The target is a bacterial lipoyl-binding domain-containing protein.

Target sequence: MKMSIKMPRVGDTVDEVYLIMWKVAVGDVISVGSMIMEVETDKATVEVPSPVAGTVMELLYREGDEIKTGTAIVICESN

Starting nanobody (VHH), numbered sequentially along the chain: QVQLVESGGGSVQAGGSLRLSCAASGSTISTYSMGWFRQAPGKEREGVAALFLKDGLIYYADSVKGRFTVSLDNAKNTVYLQMNSLKPEDTALYYCAASTNLDVRGLDPDEFDYWGQGTQVTVSA

Modelled complex:
Amino acid sequence: MKMSIKMPRVGDTVDEVYLIMWKVAVGDVISVGSMIMEVETDKATVEVPSPVAGTVMELLYREGDEIKTGTAIVICESN
Amino acid sequence: QVQLVESGGGSVQAGGSLRLSCAASGSTISTYSMGWFRQAPGKEREGVAALFLKDGLIYYADSVKGRFTVSLDNAKNTVYLQMNSLKPEDTALYYCAASTNLDVRGLDPDEFDYWGQGTQVTVSA
């Protein structure tokens, strides 16, 4: 079963962030709460956890990309 | 009402490490967003790191990114701040704080309702 993880809102007025680094790779097994990426806003660095458990199938952005709130960022597959 | 007590402060040389603890009583910390703040002499209190319960997001001030880590131990009703690669600029009184507003995001001290009395961290060159 494939699931998409979407970029959460990291601030009331923050519509987009910059991807600093992935903390996971394709093929990694993750749990709810596993840190999957680190993003940068104007004022803070934010670590983003996975809301789901599964195996990472795709990373939909590259480091340095701008990510808009609500867009898909990771495709996972659960058993 | 939650009560917060910080511990683990002290004096350390630059490059050293400390782990701060914030023990909570009166309420379970899993019902709050938790933050660490600091205030150096002559400066305003600033946010250092925060864990927001609703989404599990963890925020770090850019000045501590990569050096500090916040974590939570629900069994001990305690939040921690692991401070590595300490610099003299990290010298401050460190406060633990809790917010009942689960929709708050960021490191704004005005959004936090409950505060500890603080623990001093001094980093010498």

All structures and effects on binding described here are computed predictions, not measurements.

## Variant 1: p.Gly56Ile and p.Ile58Pro

Both mutations fall in the binder's CDR2. Gly56 grazes target Met35, Glu47 and Pro49, while Ile58 rests on Met35 and shares a backbone hydrogen bond with Glu47. The variant ranks far worse than the starting design and has no reliable pose. Proline lacks an amide hydrogen and may disrupt the backbone pairing, while isoleucine may crowd the loop, but their effects cannot be separated here.

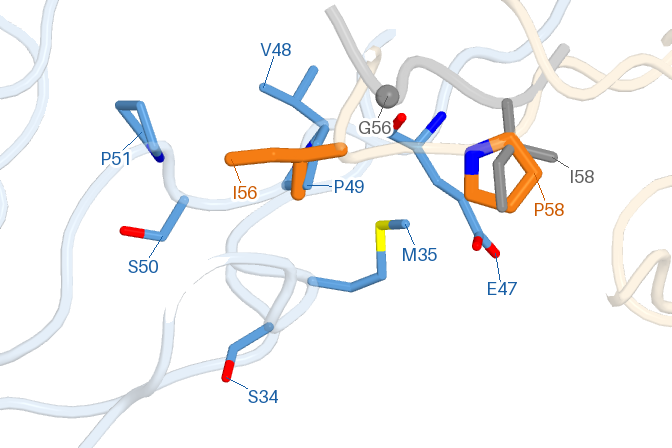
Binder p.Gly56Ile and p.Ile58Pro are overlaid on the earlier pose near target Met35, Glu47 and Pro49, with old side chains gray, new ones orange and target residues blue. Only one of the repeated predictions is pictured each time, with dashes for its possible hydrogen bonds; some don't hold up in repeat predictions, and the text doesn't count them.

## Variant 2: p.Leu57Val

Leu57 in CDR2 sits against a hydrophobic patch formed by target Val10, Val46 and Val48. Shortening it to valine is predicted to impair binding severely. The binder can no longer be placed with confidence, perhaps because valine, although nonpolar, lacks the reach to cover this patch.

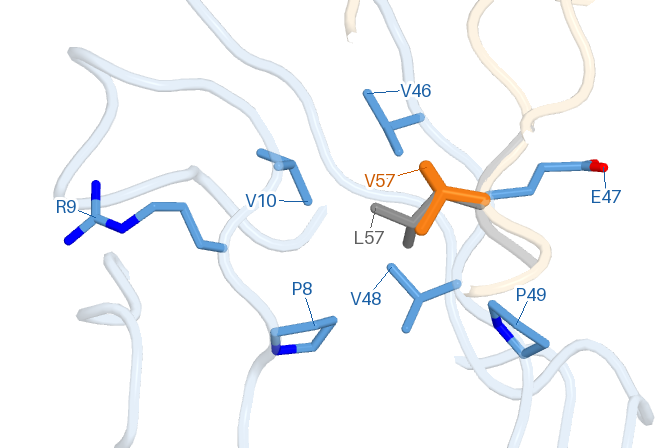
Binder p.Leu57Val is shown with target Val10, Val46 and Val48.

## Variant 3: p.Asp55Met

Methionine replaces CDR2 Asp55, which only brushes target Pro8, Arg9 and Pro49. The modelled interface deteriorates sharply, leaving no dependable pose. Such light contacts do not explain the loss, though aspartate may support the loop's turn or complement the charge of Arg9.

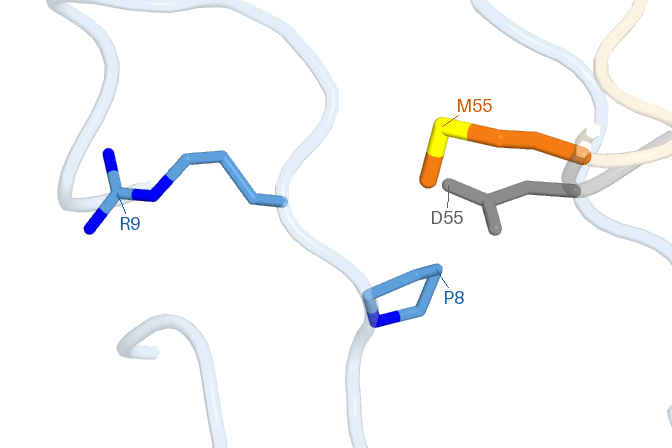
Binder p.Asp55Met appears beside target Pro8 and Arg9.

## Variant 4: p.Leu57Ser and p.Arg105Asp

Leu57 in CDR2 contacts target Val10, Val46 and Val48, and Arg105 in CDR3 also leans on Val10. With serine and aspartate in their places, the nanobody is expected to be a much weaker binder. No convincing complex emerges. Both new side chains are short and polar, probably a poor match for the valines, but neither is tested alone.

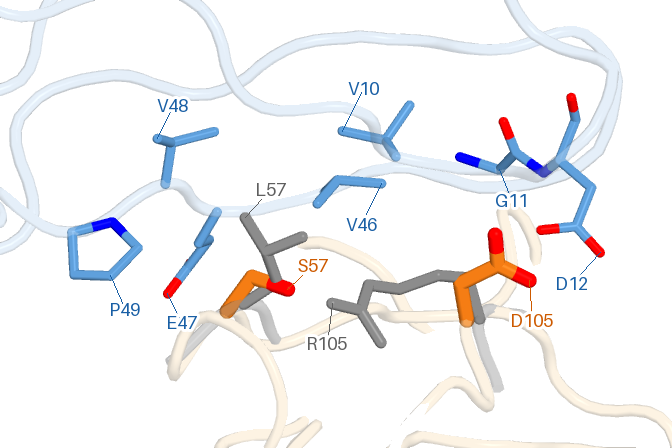
Binder p.Leu57Ser and p.Arg105Asp are overlaid on the earlier pose near target Val10, Asp12, Val46 and Val48.

## Variant 5: p.Tyr59Ser

Tyr59 in CDR2 hydrogen-bonds to the backbone of target Val10 and lies against Val10 and Val46. Serine here is predicted to be very harmful, and the binder's placement becomes uncertain. It keeps a hydroxyl, but is probably too short to reach the same backbone and has no ring to cover the valines.

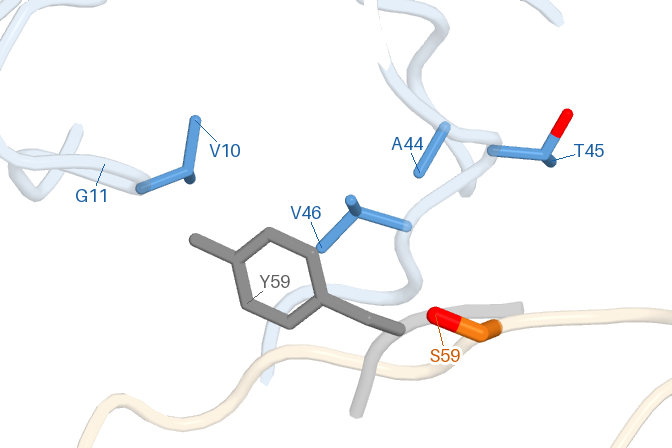
Binder p.Tyr59Ser is shown with target Val10, Gly11 and Val46.

## Variant 6: p.Ile58Leu and p.Asp103Phe

Ile58 in CDR2 contacts target Met35 and pairs with the backbone of Glu47, whereas Asp103 in CDR3 has no consistent target contact. Together the mutations rank far worse and give no trustworthy pose. Losing isoleucine's strand-favoring beta branch could matter, as could a change in CDR3 shape, so the cause remains open.

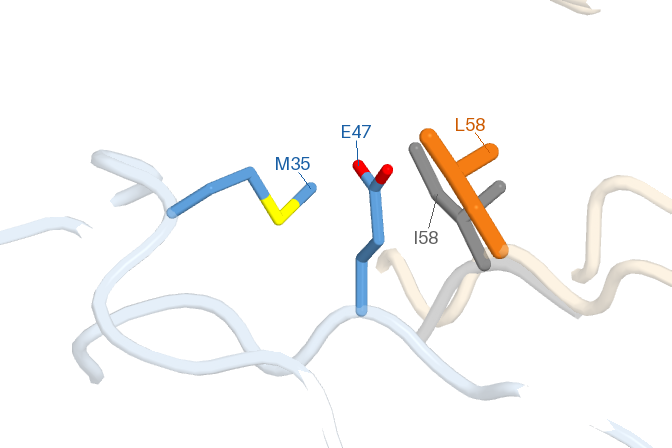
Binder p.Ile58Leu appears beside target Met35 and Glu47.

## Variant 7: p.Asp55Gly and p.Gly56Glu

These CDR2 neighbors lie at the rim of the interface, with Asp55 skimming target Pro8, Arg9 and Pro49, and Gly56 skimming Met35, Glu47 and Pro49. The pair of mutations is predicted to impair binding greatly, and no bound arrangement is well defined. The loop still has a glycine and an acid, which suggests that their exact positions matter.

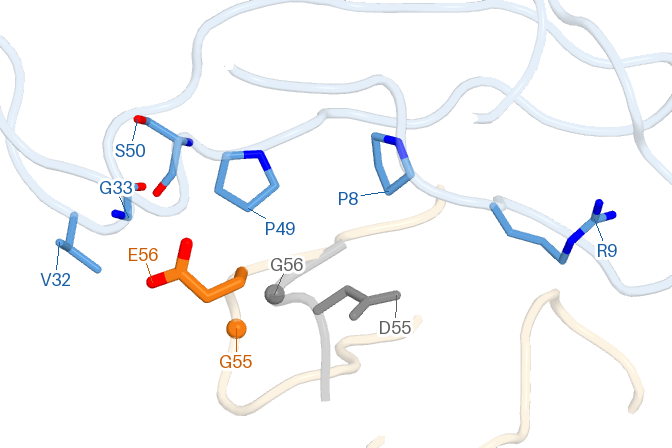
Binder p.Asp55Gly and p.Gly56Glu are overlaid on the earlier pose near target Pro8, Arg9 and Pro49.

## Variant 8: p.Gly56Ser

This mutation adds a small side chain to CDR2 Gly56, which lightly touches target Met35, Glu47 and Pro49. The variant ranks far worse, so the starting design remains the current lead. No reliable pose is found. Sensitivity to so small an addition suggests that the loop needs backbone angles or a tight fit best suited to glycine.

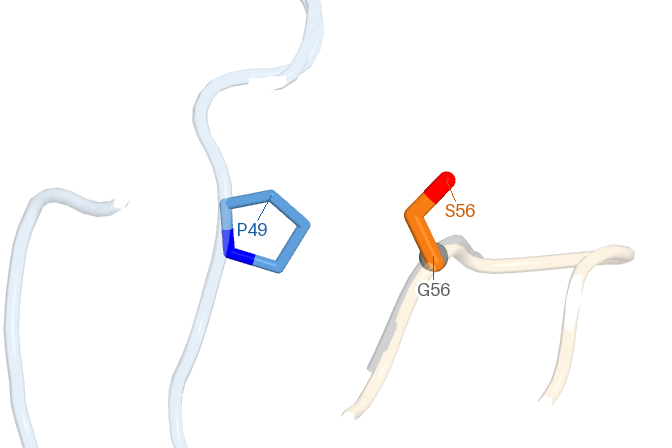
Binder p.Gly56Ser is shown next to target Pro49.

## Variant 9: p.Thr100Ser and p.Arg105Phe

In CDR3, Thr100 makes no lasting target contact and Arg105 rests on target Val10. The modelled interface improves, and both mutations are carried forward in the current lead.

Ser100 likewise has no lasting contact, but Phe105 spreads across target Arg9, Val10, Gly11 and Asp12. Binder Tyr59 loses its packing against Val10 while keeping the hydrogen bond. The flat ring probably covers this target loop better than arginine and removes a positive charge near Arg9, although neither mutation is tested alone.

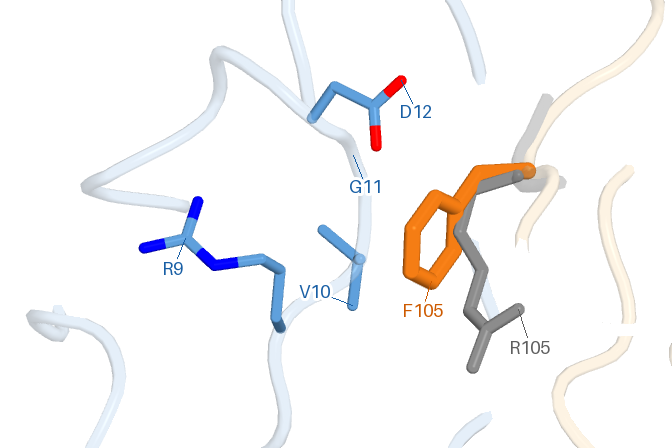
Binder p.Arg105Phe is shown with target Arg9, Val10, Gly11 and Asp12.

## Variant 10: p.Asp55Tyr

In the current lead, CDR2 Asp55 makes glancing contact with target Arg9 and Pro49. Tyrosine is predicted to be very harmful, leaving the complex without a credible pose. As with methionine, a large uncharged residue may fail to replace the small acid's support for the loop.

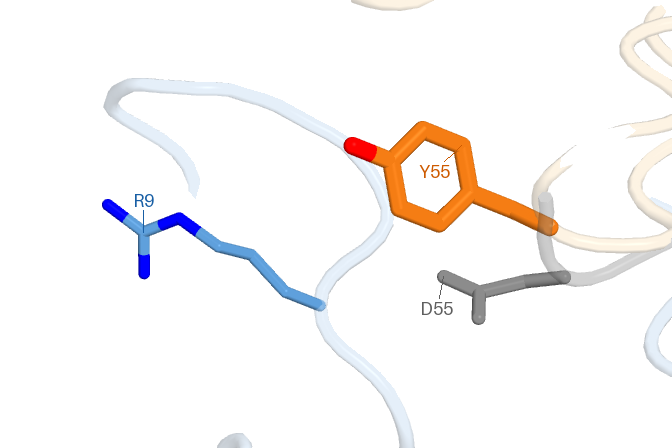
Binder p.Asp55Tyr appears beside target Arg9.

## Variant 11: p.Gly56Met

Methionine takes the place of CDR2 Gly56, which grazes target Met35, Glu47 and Pro49. A much weaker binder is expected. Met56 only brushes Met35 and Pro49, and binder Phe105 loses its packing against target Arg9 and Asp12. A side chain here may distort the turn enough to shift the binder on the target.

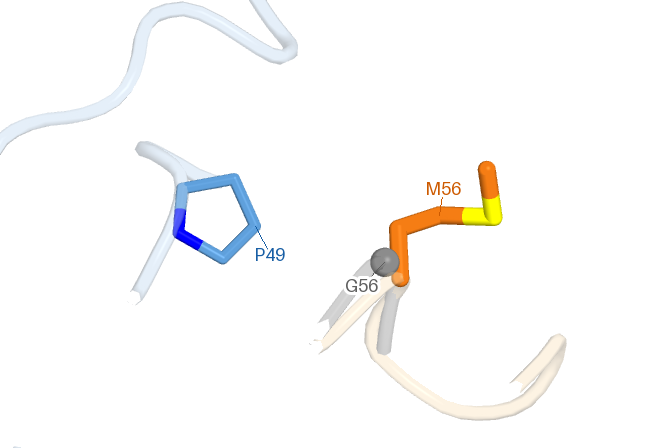
Binder p.Gly56Met is shown next to target Pro49.

## Variant 12: p.Tyr59Leu

Tyr59 in CDR2 now lies against target Val46 and hydrogen-bonds to the Val10 backbone. With leucine, the modelled interface deteriorates badly and the binder has no settled position. Hydrophobicity alone seems insufficient, since leucine supplies neither the flat ring nor the hydroxyl.

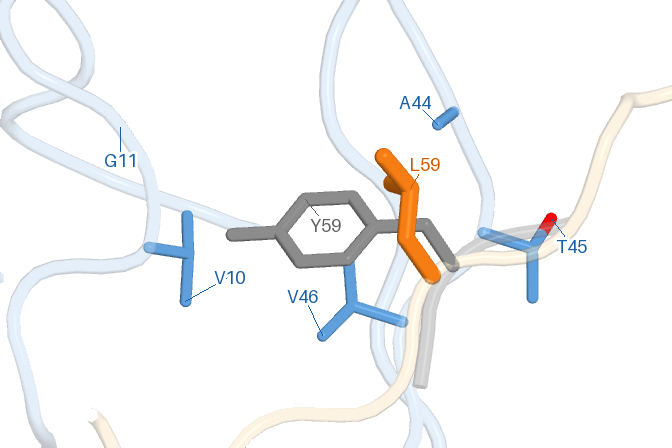
Binder p.Tyr59Leu is shown with target Val10, Thr45 and Val46.

## Variant 13: p.Phe52Asn

Phe52 in CDR2, which has no persistent target contact, becomes a smaller, polar asparagine. The mutation is predicted to improve binding and joins the current lead. Asn52 makes no persistent contact either, so the contacts do not explain the gain. It may help CDR2 adopt its bound shape.

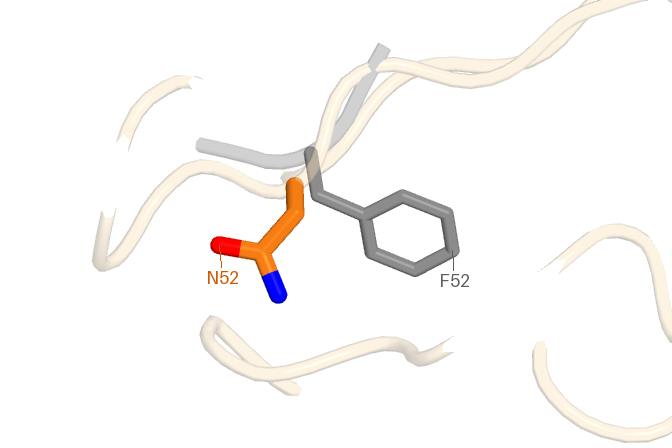
Binder p.Phe52Asn is shown with no target residue close enough to draw.

## Variant 14: p.Leu53Thr

The next CDR2 residue, Leu53, also lacks a regular partner on the target. Threonine ranks better, and this variant becomes the current lead. Thr53 gains no regular contact, so the benefit is presumably indirect, perhaps through loop conformation or less exposed hydrophobic surface.

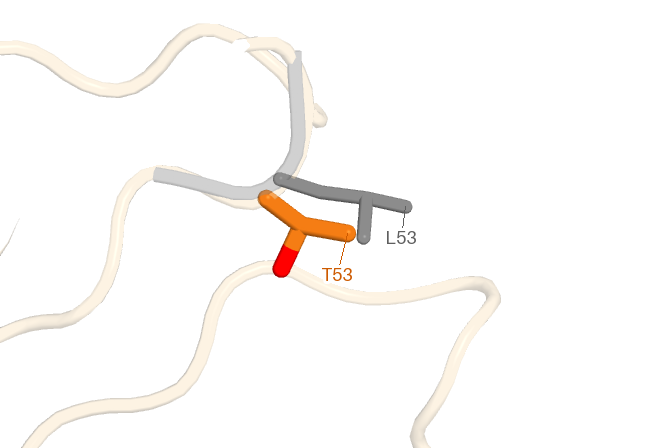
Binder p.Leu53Thr is shown with no target residue in drawing range.

## Variant 15: p.Tyr59Asp

Aspartate replaces CDR2 Tyr59, the residue bridging target Val46 and the Val10 backbone. Binding is predicted to be severely impaired, and no dependable pose remains. A short, charged side chain is probably costly to bury beside valines, and a carboxylate cannot donate a hydrogen bond as tyrosine can.

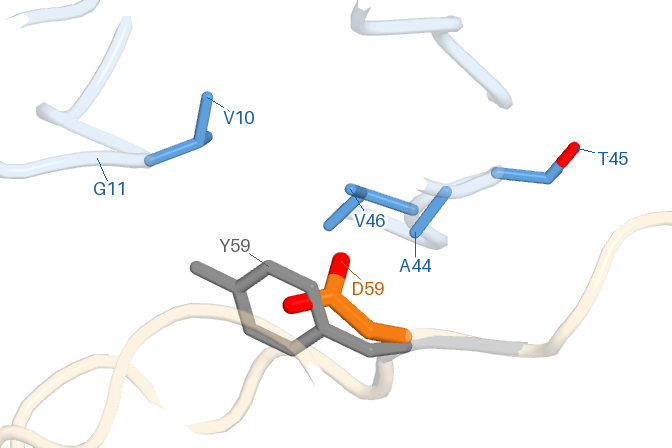
Binder p.Tyr59Asp is overlaid on the earlier pose near target Val10, Gly11 and Val46.

## Variant 16: p.Tyr59Ile

This mutation puts isoleucine where binder Tyr59 contacts target Val46 and bonds to the Val10 backbone. It ranks far worse than the current lead, with no clear placement on the target. The result echoes leucine and suggests that an aliphatic side chain cannot match tyrosine's shape and reach.

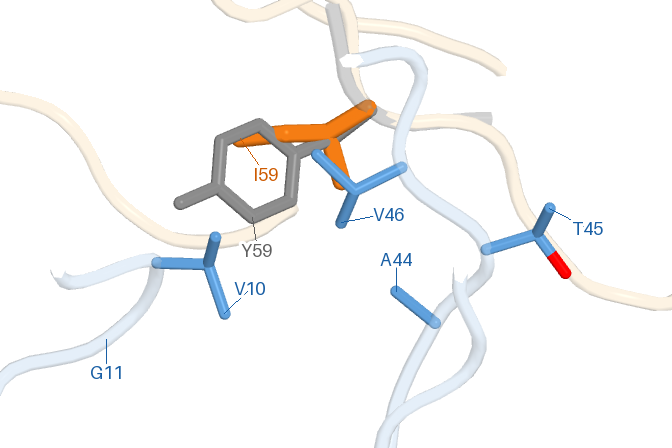
Binder p.Tyr59Ile appears with target Val10, Ala44 and Val46.

## Variant 17: p.Phe105Asn

Phe105 in CDR3 covers the target loop from Arg9 to Asp12. Changing it to asparagine is predicted to be very harmful, and the pose becomes unreliable. Binder Ser100 is still present, so this variant isolates position 105 and supports the idea that a broad aromatic face suits the loop.

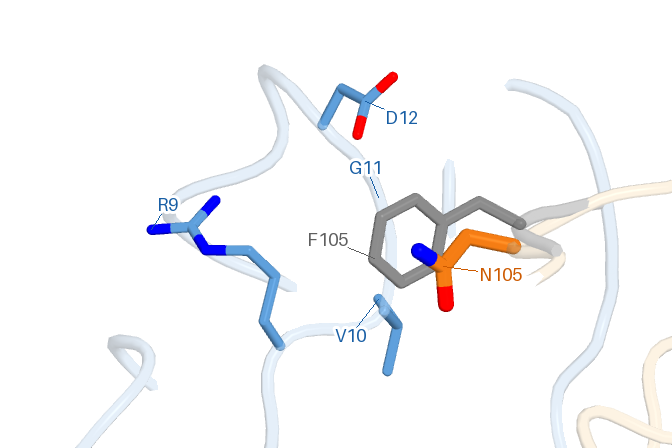
Binder p.Phe105Asn is overlaid on the earlier pose beside target Arg9, Val10, Gly11 and Asp12.

## Variant 18: p.Tyr59Phe and p.Leu107Val

Tyr59 in CDR2 contacts target Val46 and bonds to the Val10 backbone, while Leu107 in CDR3 just reaches target Ala44. The variant is expected to be a weaker binder and is not kept.

Phe59 still rests on Val46 but cannot form the hydrogen bond. Val107 has no consistent contact, and binder Asp62 loses its hydrogen bond to target Thr45. The ring may explain why the loss is milder than with other replacements of Tyr59, but the missing hydroxyl cannot be separated from the change at position 107.

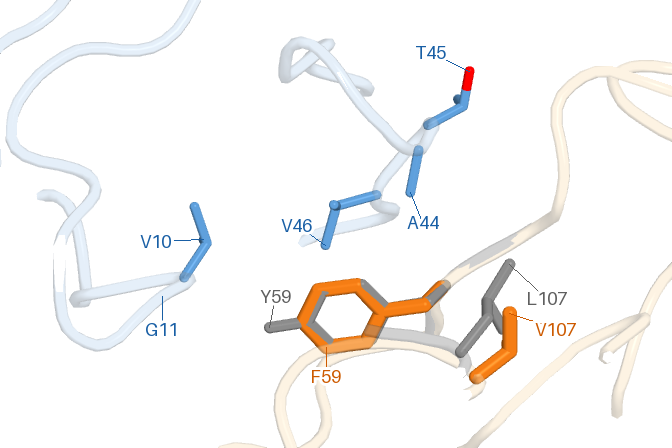
Binder p.Tyr59Phe and p.Leu107Val are shown with target Val10, Ala44, Thr45 and Val46.

## Variant 19: p.Asp55Tyr

This mutation recurs in a CDR2 that now carries Asn52 and Thr53, where Asp55 skims target Pro8, Arg9 and Pro49. The modelled interface deteriorates, and the current lead stands.

This time a pose survives, but Tyr55 only grazes Pro49, and binder Phe105 no longer lies against target Arg9 and Asp12. The drop is smaller than in variant 10, so the mutations at positions 52 and 53 may make the loop more tolerant.

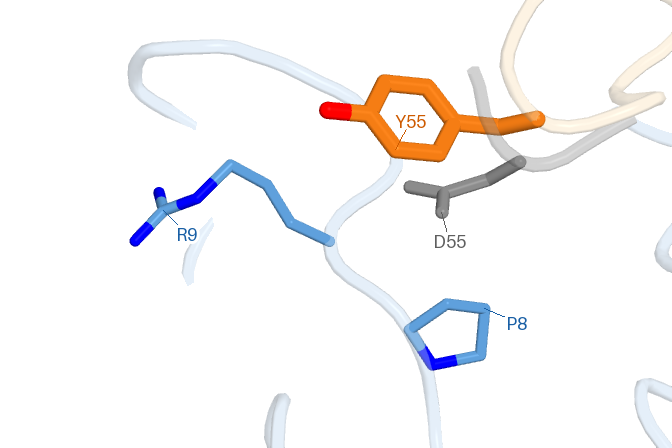
Binder p.Asp55Tyr appears beside target Pro8 and Arg9.

## Final design and target preferences

The best design is variant 14, which carries p.Phe52Asn, p.Leu53Thr, p.Thr100Ser and p.Arg105Phe. It ranks far better than the starting design, and its interface is predicted with confidence.

Final sequence: QVQLVESGGGSVQAGGSLRLSCAASGSTISTYSMGWFRQAPGKEREGVAALNTKDGLIYYADSVKGRFTVSLDNAKNTVYLQMNSLKPEDTALYYCAASSNLDVFGLDPDEFDYWGQGTQVTVSA

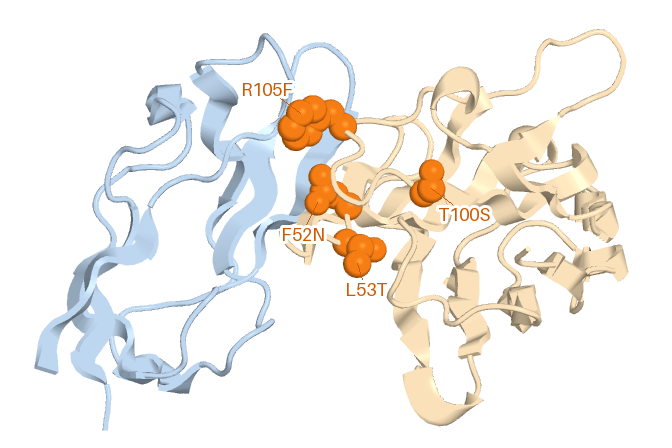
The final complex is shown with the target pale blue, the binder pale orange and the side chains that differ from the start as orange spheres.

The predictions favor a binder that pairs with the target strand around Thr45 and Glu47, using the backbones of binder Tyr60 and Ile58. Ile58 also covers target Met35. In the framework, Lys65 forms a salt bridge with target Glu38, and Asp62 hydrogen-bonds to Thr45 despite lying near the like charge of target Glu40. No variant tests these framework positions.

Beside that strand, the preferred binder side chains are leucine at 57 for target Val10, Val46 and Val48, tyrosine at 59 for Val46 and the Val10 backbone, and phenylalanine at 105 for the loop from Arg9 to Asp12. The smaller, polar Asn52 and Thr53 are favored in CDR2, apparently for indirect reasons.

The predictions argue against shortening binder Leu57, removing the ring at 59 or placing a small polar residue at 105. They also favor leaving Asp55 and Gly56 alone: both touch the target only lightly, yet every variant that changes either ranks worse.